Substitutions in a minibinder against a YqgF/RNase H-like protein

The target is the YqgF/RNase H-like domain-containing protein from Megamonas hypermegale.

Target sequence: MIRMNDCFISIDPGREKTGIAVFSFNGEIYWHGIVSSEKLLDKINQLIDNFFIKLLVIGSGTSSKQKQRLLKENFPLLDFTVVDEYRTTDEARKLYFKDNPPRGWKRLLPLGMQTPPVPVDDYAAIAIGKKYLKLHNDI

Starting binder sequence: QELEELVEELKRQKYRELRREFRARIRRLGGPNMSEEAIRRIREEFYRRFEAFSRFMEEILERLQQ

In silico complex, binder last:
Amino acid sequence: MIRMNDCFISIDPGREKTGIAVFSFNGEIYWHGIVSSEKLLDKINQLIDNFFIKLLVIGSGTSSKQKQRLLKENFPLLDFTVVDEYRTTDEARKLYFKDNPPRGWKRLLPLGMQTPPVPVDDYAAIAIGKKYLKLHNDI
Amino acid sequence: QELEELVEELKRQKYRELRREFRARIRRLGGPNMSEEAIRRIREEFYRRFEAFSRFMEEILERLQQ
Repeated sequence: MIRMNDCFISIDPGREKTGIAVFSFNGEIYWHGIVSSEKLLDKINQLIDNFFIKLLVIGSGTSSKQKQRLLKENFPLLDFTVVDEYRTTDEARKLYFKDNPPRGWKRLLPLGMQTPPVPVDDYAAIAIGKKYLKLHNDI
Repeated sequence: QELEELVEELKRQKYRELRREFRARIRRLGGPNMSEEAIRRIREEFYRRFEAFSRFMEEILERLQQ
């Protein structure tokens, strides 16, 4: 623990719930979770206190532009990037079931026929963060 | 081990100090009314100053461990 690793926050914005994940730029996931969308700013402030955050990565969903402005206004010292959310919902489902394999008779069904029993907005944020890294760390 | 933890804590303290200073500067200069370019220049200065401090502390740590 000689030096603090730089991190970024990836965000899957929603109307009522927002998924969040904290990444190192090397791809390690330090934290992920879901918050009510009205508490997003408070949560980002908590994460800034605990991690060395340089960047916010936000998905490009339908209502994303208003939230992008809110985030830029409240966190002017963070860099900001938008990532296209194409197919991140499918990726979130796959990431969820990788961590939470189906049990019992459900193991016999294709994963495409199964819906996670809980919200997976944080896994959508993980998918967004992974997409950012693929697009930018290879540059 | 104790030196490594001290250096990390000093870096965290400096980060919080610089963050407070630079957020106050942005508020004085207009906050949301500032252009994106003006905000970007201040952000870049913030990171340059923190990275300079961070490198200085890492150099001190390396010298004390040799």

Every structure described here, and every gain, loss or lack of effect, is computed rather than measured.

1. With the starting binder as the reference, what follows from E4Y in its first helix and R43V in its second? The variant ranks far worse. Binder R43 lies against target L77, L78 and D79, hydrogen-bonds to the P76 backbone and forms a salt bridge with D79, whereas binder E4 only grazes target M1. Valine can supply neither polar bond, which may be why the variant cannot be reliably placed on the target.

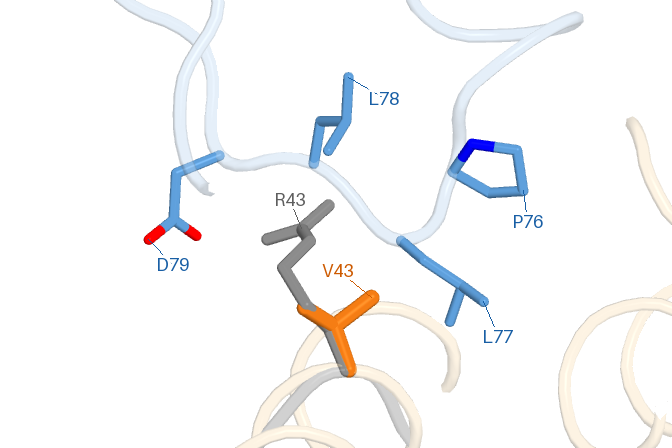
R43V, laid onto the reference pose beside target P76, L77, L78 and D79, with the old side chain gray, the new one orange and target residues blue. Throughout, dashed lines are the polar contacts of just the one model drawn; the text goes by what most predictions agree on, which may be fewer bonds.

2. How does the binder fare with R19L in the first helix and E58M in the second? It ranks worse. Leucine scarcely reaches target I48 and L77, where arginine rested, and methionine gives up a faint contact with target I2 and R3. Binder R23 also leaves target N74 and L77 for a hydrogen bond to N45, so the cost may lie in this rearrangement as much as in either substituted position.

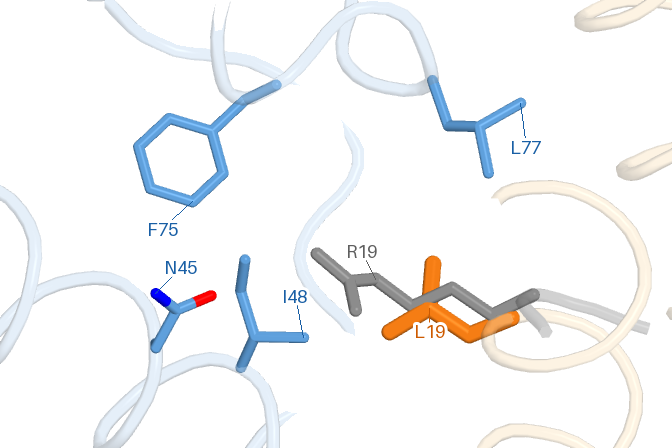
R19L with target N45, I48, F75 and L77.

3. What if two side chains in the second helix are shortened, through E37A and I39V? The pair is predicted to be neutral. Binder position 37 has no lasting contact with the target in either form, and valine at 39 sits against target P76 as isoleucine does. That contact apparently has little need of isoleucine's extra carbon.

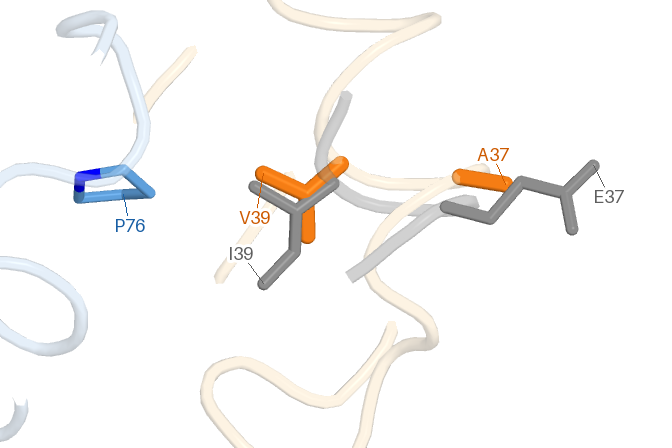
I39V and E37A, shown with target P76.

4. And if I39V is paired with L61F, near the end of the same helix? The ranking hardly moves. Valine again meets target P76, while phenylalanine reaches target I2 from a position that had no steady partner. An added hydrophobic contact does not necessarily improve a design, and the starting binder remains the reference.

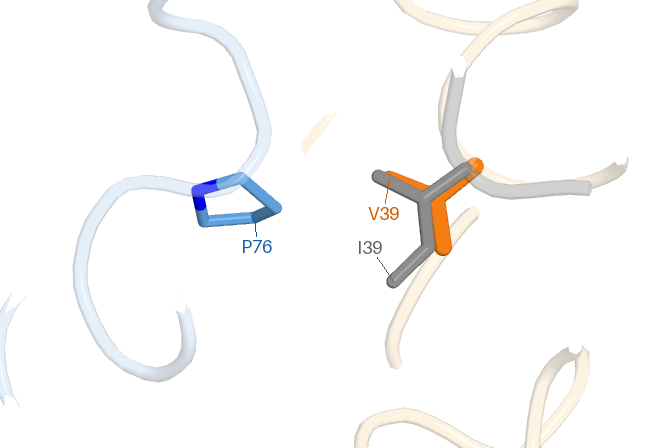
I39V beside target P76.

5. What do E4L and E8D do, early in the first helix? Together they leave the ranking about level. Leucine settles against target R3, and aspartate forms a salt bridge with that arginine while still touching target M4. However, the hydrogen bond from binder E8 to the M4 backbone disappears, and binder K11 comes near the like charge of R3. These gains and losses may cancel.

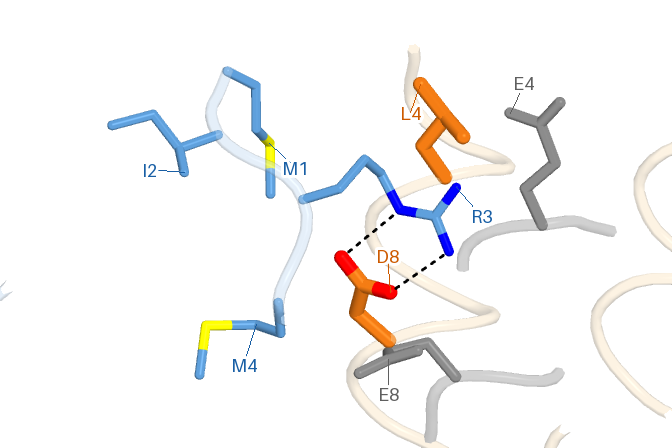
E8D and E4L with target M1, I2, R3 and M4.

6. How does the second helix respond to R43N with L61A? This combination is predicted to be strongly deleterious, and no trustworthy binding pose emerges. Binder L61 has no regular target contact to lose, so suspicion falls on position 43, though the two effects are not separated. Asparagine is polar, but lacks the length and charge that arginine uses along target P76 to D79.

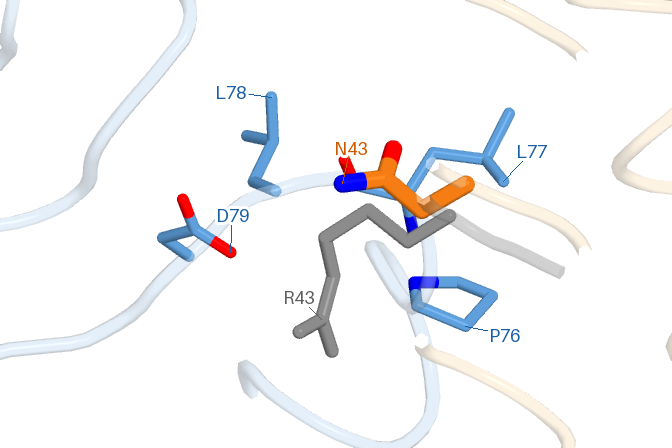
R43N with target P76, L77, L78 and D79.

7. What about glutamine there, with R43Q accompanied by E58I? The variant ranks worse, and its placement on the target is uncertain. Glutamine is longer than asparagine but still cannot form a salt bridge with target D79, while the replaced E58 only skims target I2 and R3. Three different replacements of binder R43 now coincide with a poorer ranking, suggesting that arginine itself matters, although each came with a second substitution.

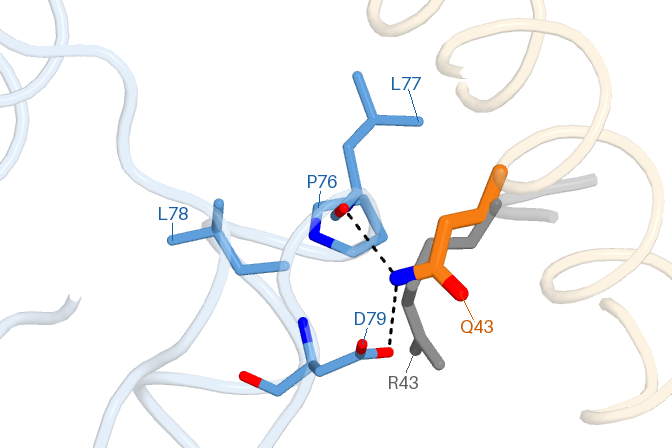
R43Q alongside the target stretch from P76 to D79.

8. Where does the design stand with R23I in the first helix and R40E in the second? It ranks about the same as the reference. Isoleucine gives up arginine's hydrogen bond to the backbone of target N74, keeps the contact with L77 and adds one with P76. Binder position 40 stays clear of the target, so this may be an even trade of a polar bond for nonpolar packing.

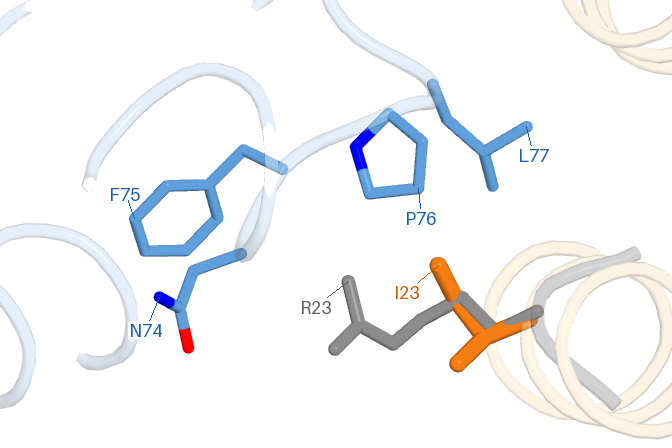
R23I with target N74, F75, P76 and L77.

9. What comes of E8F and R16H, both in the first helix? They are predicted to stabilize the complex, and this variant becomes the reference. Phenylalanine loses glutamate's hydrogen bond to the target M4 backbone, but keeps contact with R3 and M4 and extends to target F52. Histidine meets target I48, where R16 had no steady contact, and binder R12 gains a hydrogen bond to the target D49 backbone. Fuller coverage of hydrophobic side chains is a plausible reason, with neither substitution earning sole credit.

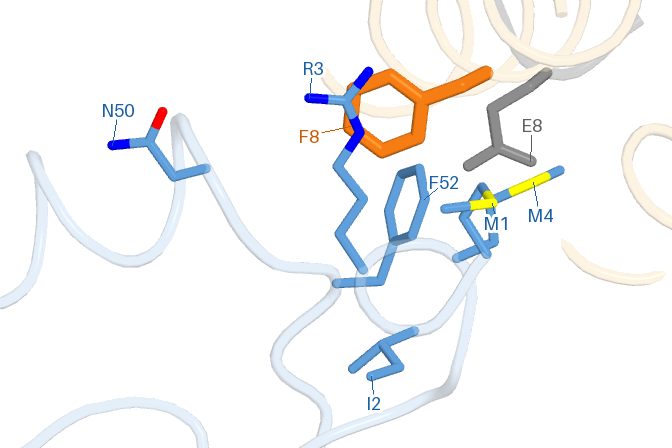
E8F with target M1 through M4, N50 and F52.

10. On this background, what is the effect of I39V and Y47H in the second helix? The variant ranks better, and both substitutions are carried forward. Histidine preserves tyrosine's contact with target K54 and its hydrogen bond to the L77 backbone, while valine only brushes target P76. Binder V7 and K11 now engage target M4, but binder R19 loses target L77 and binder R43 loses a bond to the target L78 backbone. The earlier neutral variants containing I39V hint that Y47H contributes, yet these mixed contacts do not clearly explain the gain.

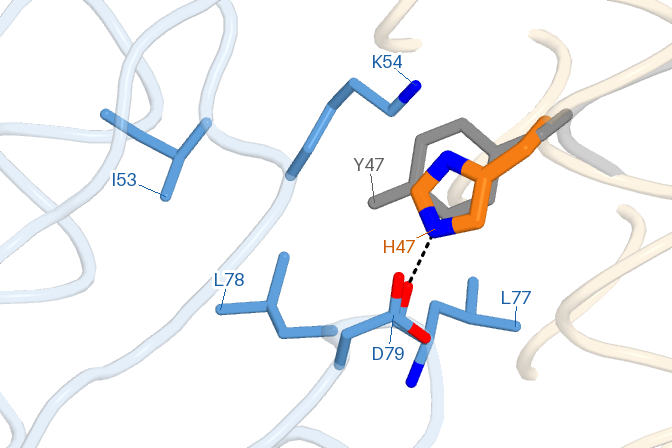
Y47H with target I53, K54, L77, L78 and D79.

11. What happens when R12E in the first helix joins F50M in the second? The pair is predicted to destabilize the complex severely. Glutamate still touches target F52, but cannot donate arginine's hydrogen bond to the D49 backbone, and it brings a negative charge toward that acidic residue. Methionine loses the contact that binder F50 made with target F52, and binder V7 and H16 lose their packing too. Either substitution could account for the drop.

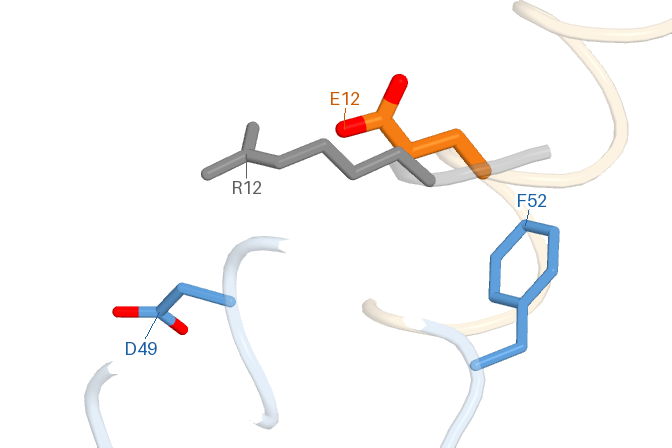
R12E beside target D49 and F52.

12. How do Q1S, at the binder's amino terminus, and R23L, in the first helix, change the picture? They are predicted to be beneficial, giving a new reference. Position 1 has no steady target contact before or after, whereas leucine at 23 covers target P76 as well as L77. A nonpolar side chain suits those two residues and is the likelier contributor. Isoleucine made the same contacts without a gain in variant 8, so shape or the accompanying substitutions may also matter.

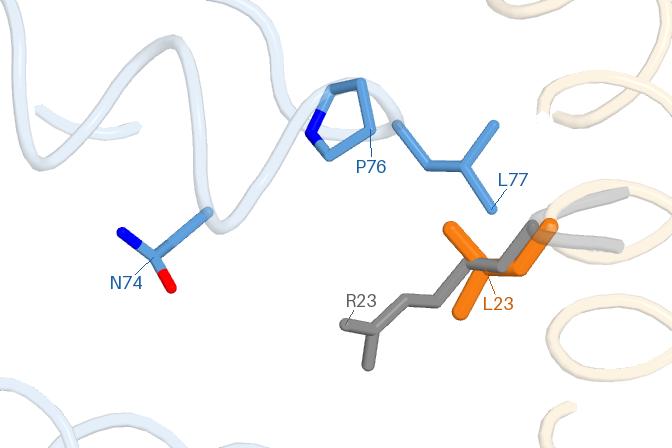
R23L with target N74, P76 and L77.

13. What is the result of R19A in the first helix and P32K in the connecting loop? The predicted effect is neutral. Alanine loses target I48 and keeps only a glancing contact with L77, while binder position 32 stays off the interface. Binder E51 gains a salt bridge with target K54 but also approaches the like charge of target D6. In this background, arginine's packing at 19 appears dispensable.

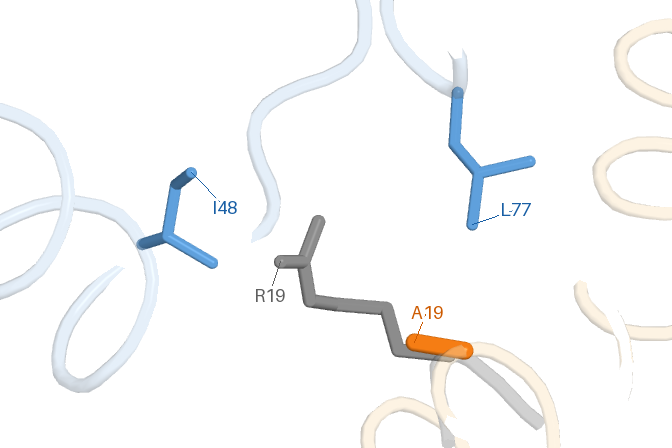
R19A beside target I48 and L77.

14. Suppose the first helix takes R19F while the second takes H47A: what then? The variant ranks far worse, with no dependable model of the bound state. Alanine removes the side chain that lay against target K54 and bonded to the L77 backbone. A rigid ring at binder position 19 might also fit poorly against target I48 and L77, and these explanations cannot be told apart.

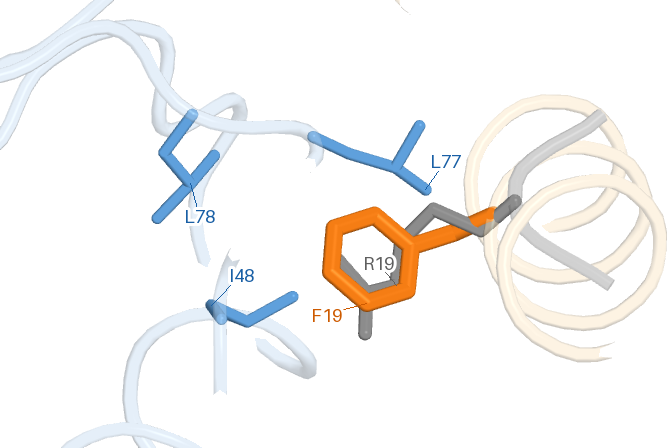
R19F with target I48, L77 and L78.

15. How does R19L behave in the present reference, alongside E4M in the same helix? The two are predicted to be neutral. Leucine retains target L77 but loses I48, and the binder's new methionine only grazes target M4, as glutamate did. The contrast with variant 2 suggests that the earlier loss depended on E58M or on the surrounding sequence, which then included R23.

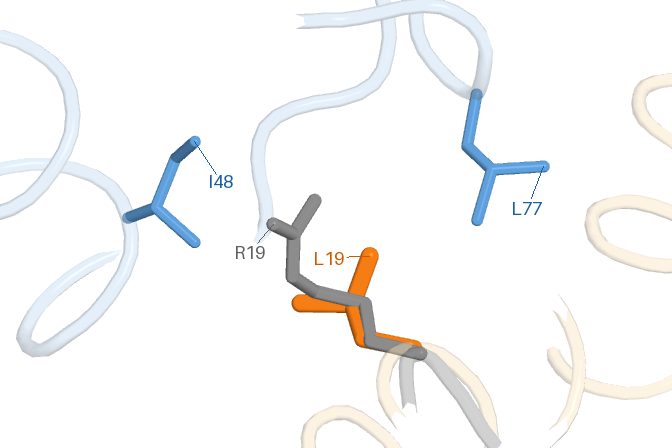
R19L next to target I48 and L77.

16. What should we expect from R12V and L23K, both in the first helix? The predicted effect is strongly deleterious. Valine keeps contact with target F52 but loses the bond to the D49 backbone, and lysine keeps target L77 but loses P76. At target M4, the packing of binder V7 and the hydrogen bond from binder K11 also vanish. The loss of the D49 bond echoes variant 11 and points to binder R12, although neither variant isolates it.

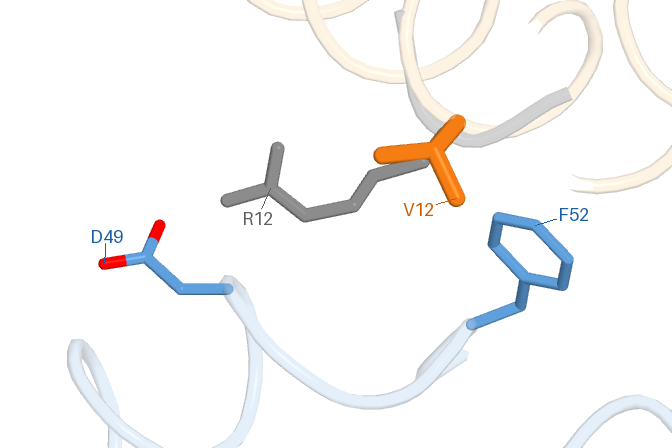
R12V with target D49 and F52.

17. What do E4F and Y15E bring to the first helix? The variant ranks far worse. Binder Y15 rests on target F52 and hydrogen-bonds to the I53 backbone, and glutamate does neither, while phenylalanine at 4 finds no steady partner. The binder shifts, its V7 leaving target M4 and its F8 leaving both M4 and F52. This suggests that tyrosine's ring and hydroxyl help position the helix, though E4F may contribute to the loss.

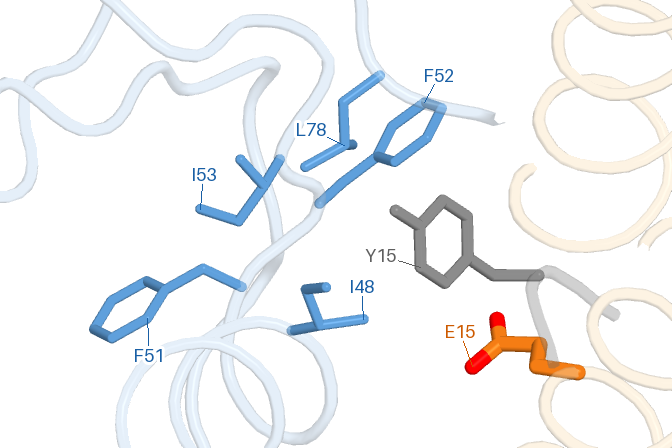
Y15E with target I48, F51, F52, I53 and L78.

The best design overall is variant 12, which carries Q1S, E8F, R16H, R23L, I39V and Y47H. It ranks far better than the starting binder, and its interface is predicted with confidence.

Final binder sequence: SELEELVFELKRQKYHELRREFLARIRRLGGPNMSEEAVRRIREEFHRRFEAFSRFMEEILERLQQ

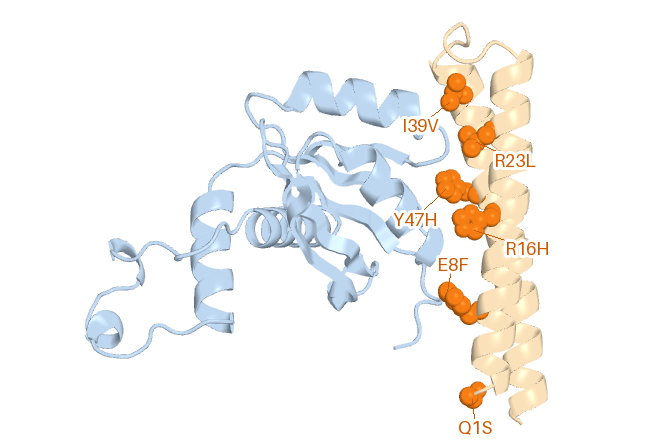
The whole final complex, with the target pale blue, the binder pale orange and the side chains that differ from the start as orange spheres.

What, then, does this target want from a binder? The predictions favor nonpolar coverage of two patches. Around target F52, they favor aromatic side chains at binder positions 8, 15 and 50, with V7 and F8 covering target M4 and H16 meeting target I48. At target P76 and L77, they favor the hydrophobic group of binder F22, L23, I26 and F46, although of those four only position 23 was varied.

They also favor side chains that can hydrogen-bond to the target's backbone: binder R12 to D49, Y15 to I53, H47 to L77, and R43 to P76, with R43 adding a salt bridge to target D79. Binder position 19 is more forgiving, accepting alanine or leucine in the final background, and extra contacts with target I2 or R3 bring no evident benefit.

Because substitutions came in pairs, individual roles remain inferences. With that caution, the predictions argue against replacing binder R12 or R43, removing the rings at 15 or 50, or cutting position 47 back to alanine.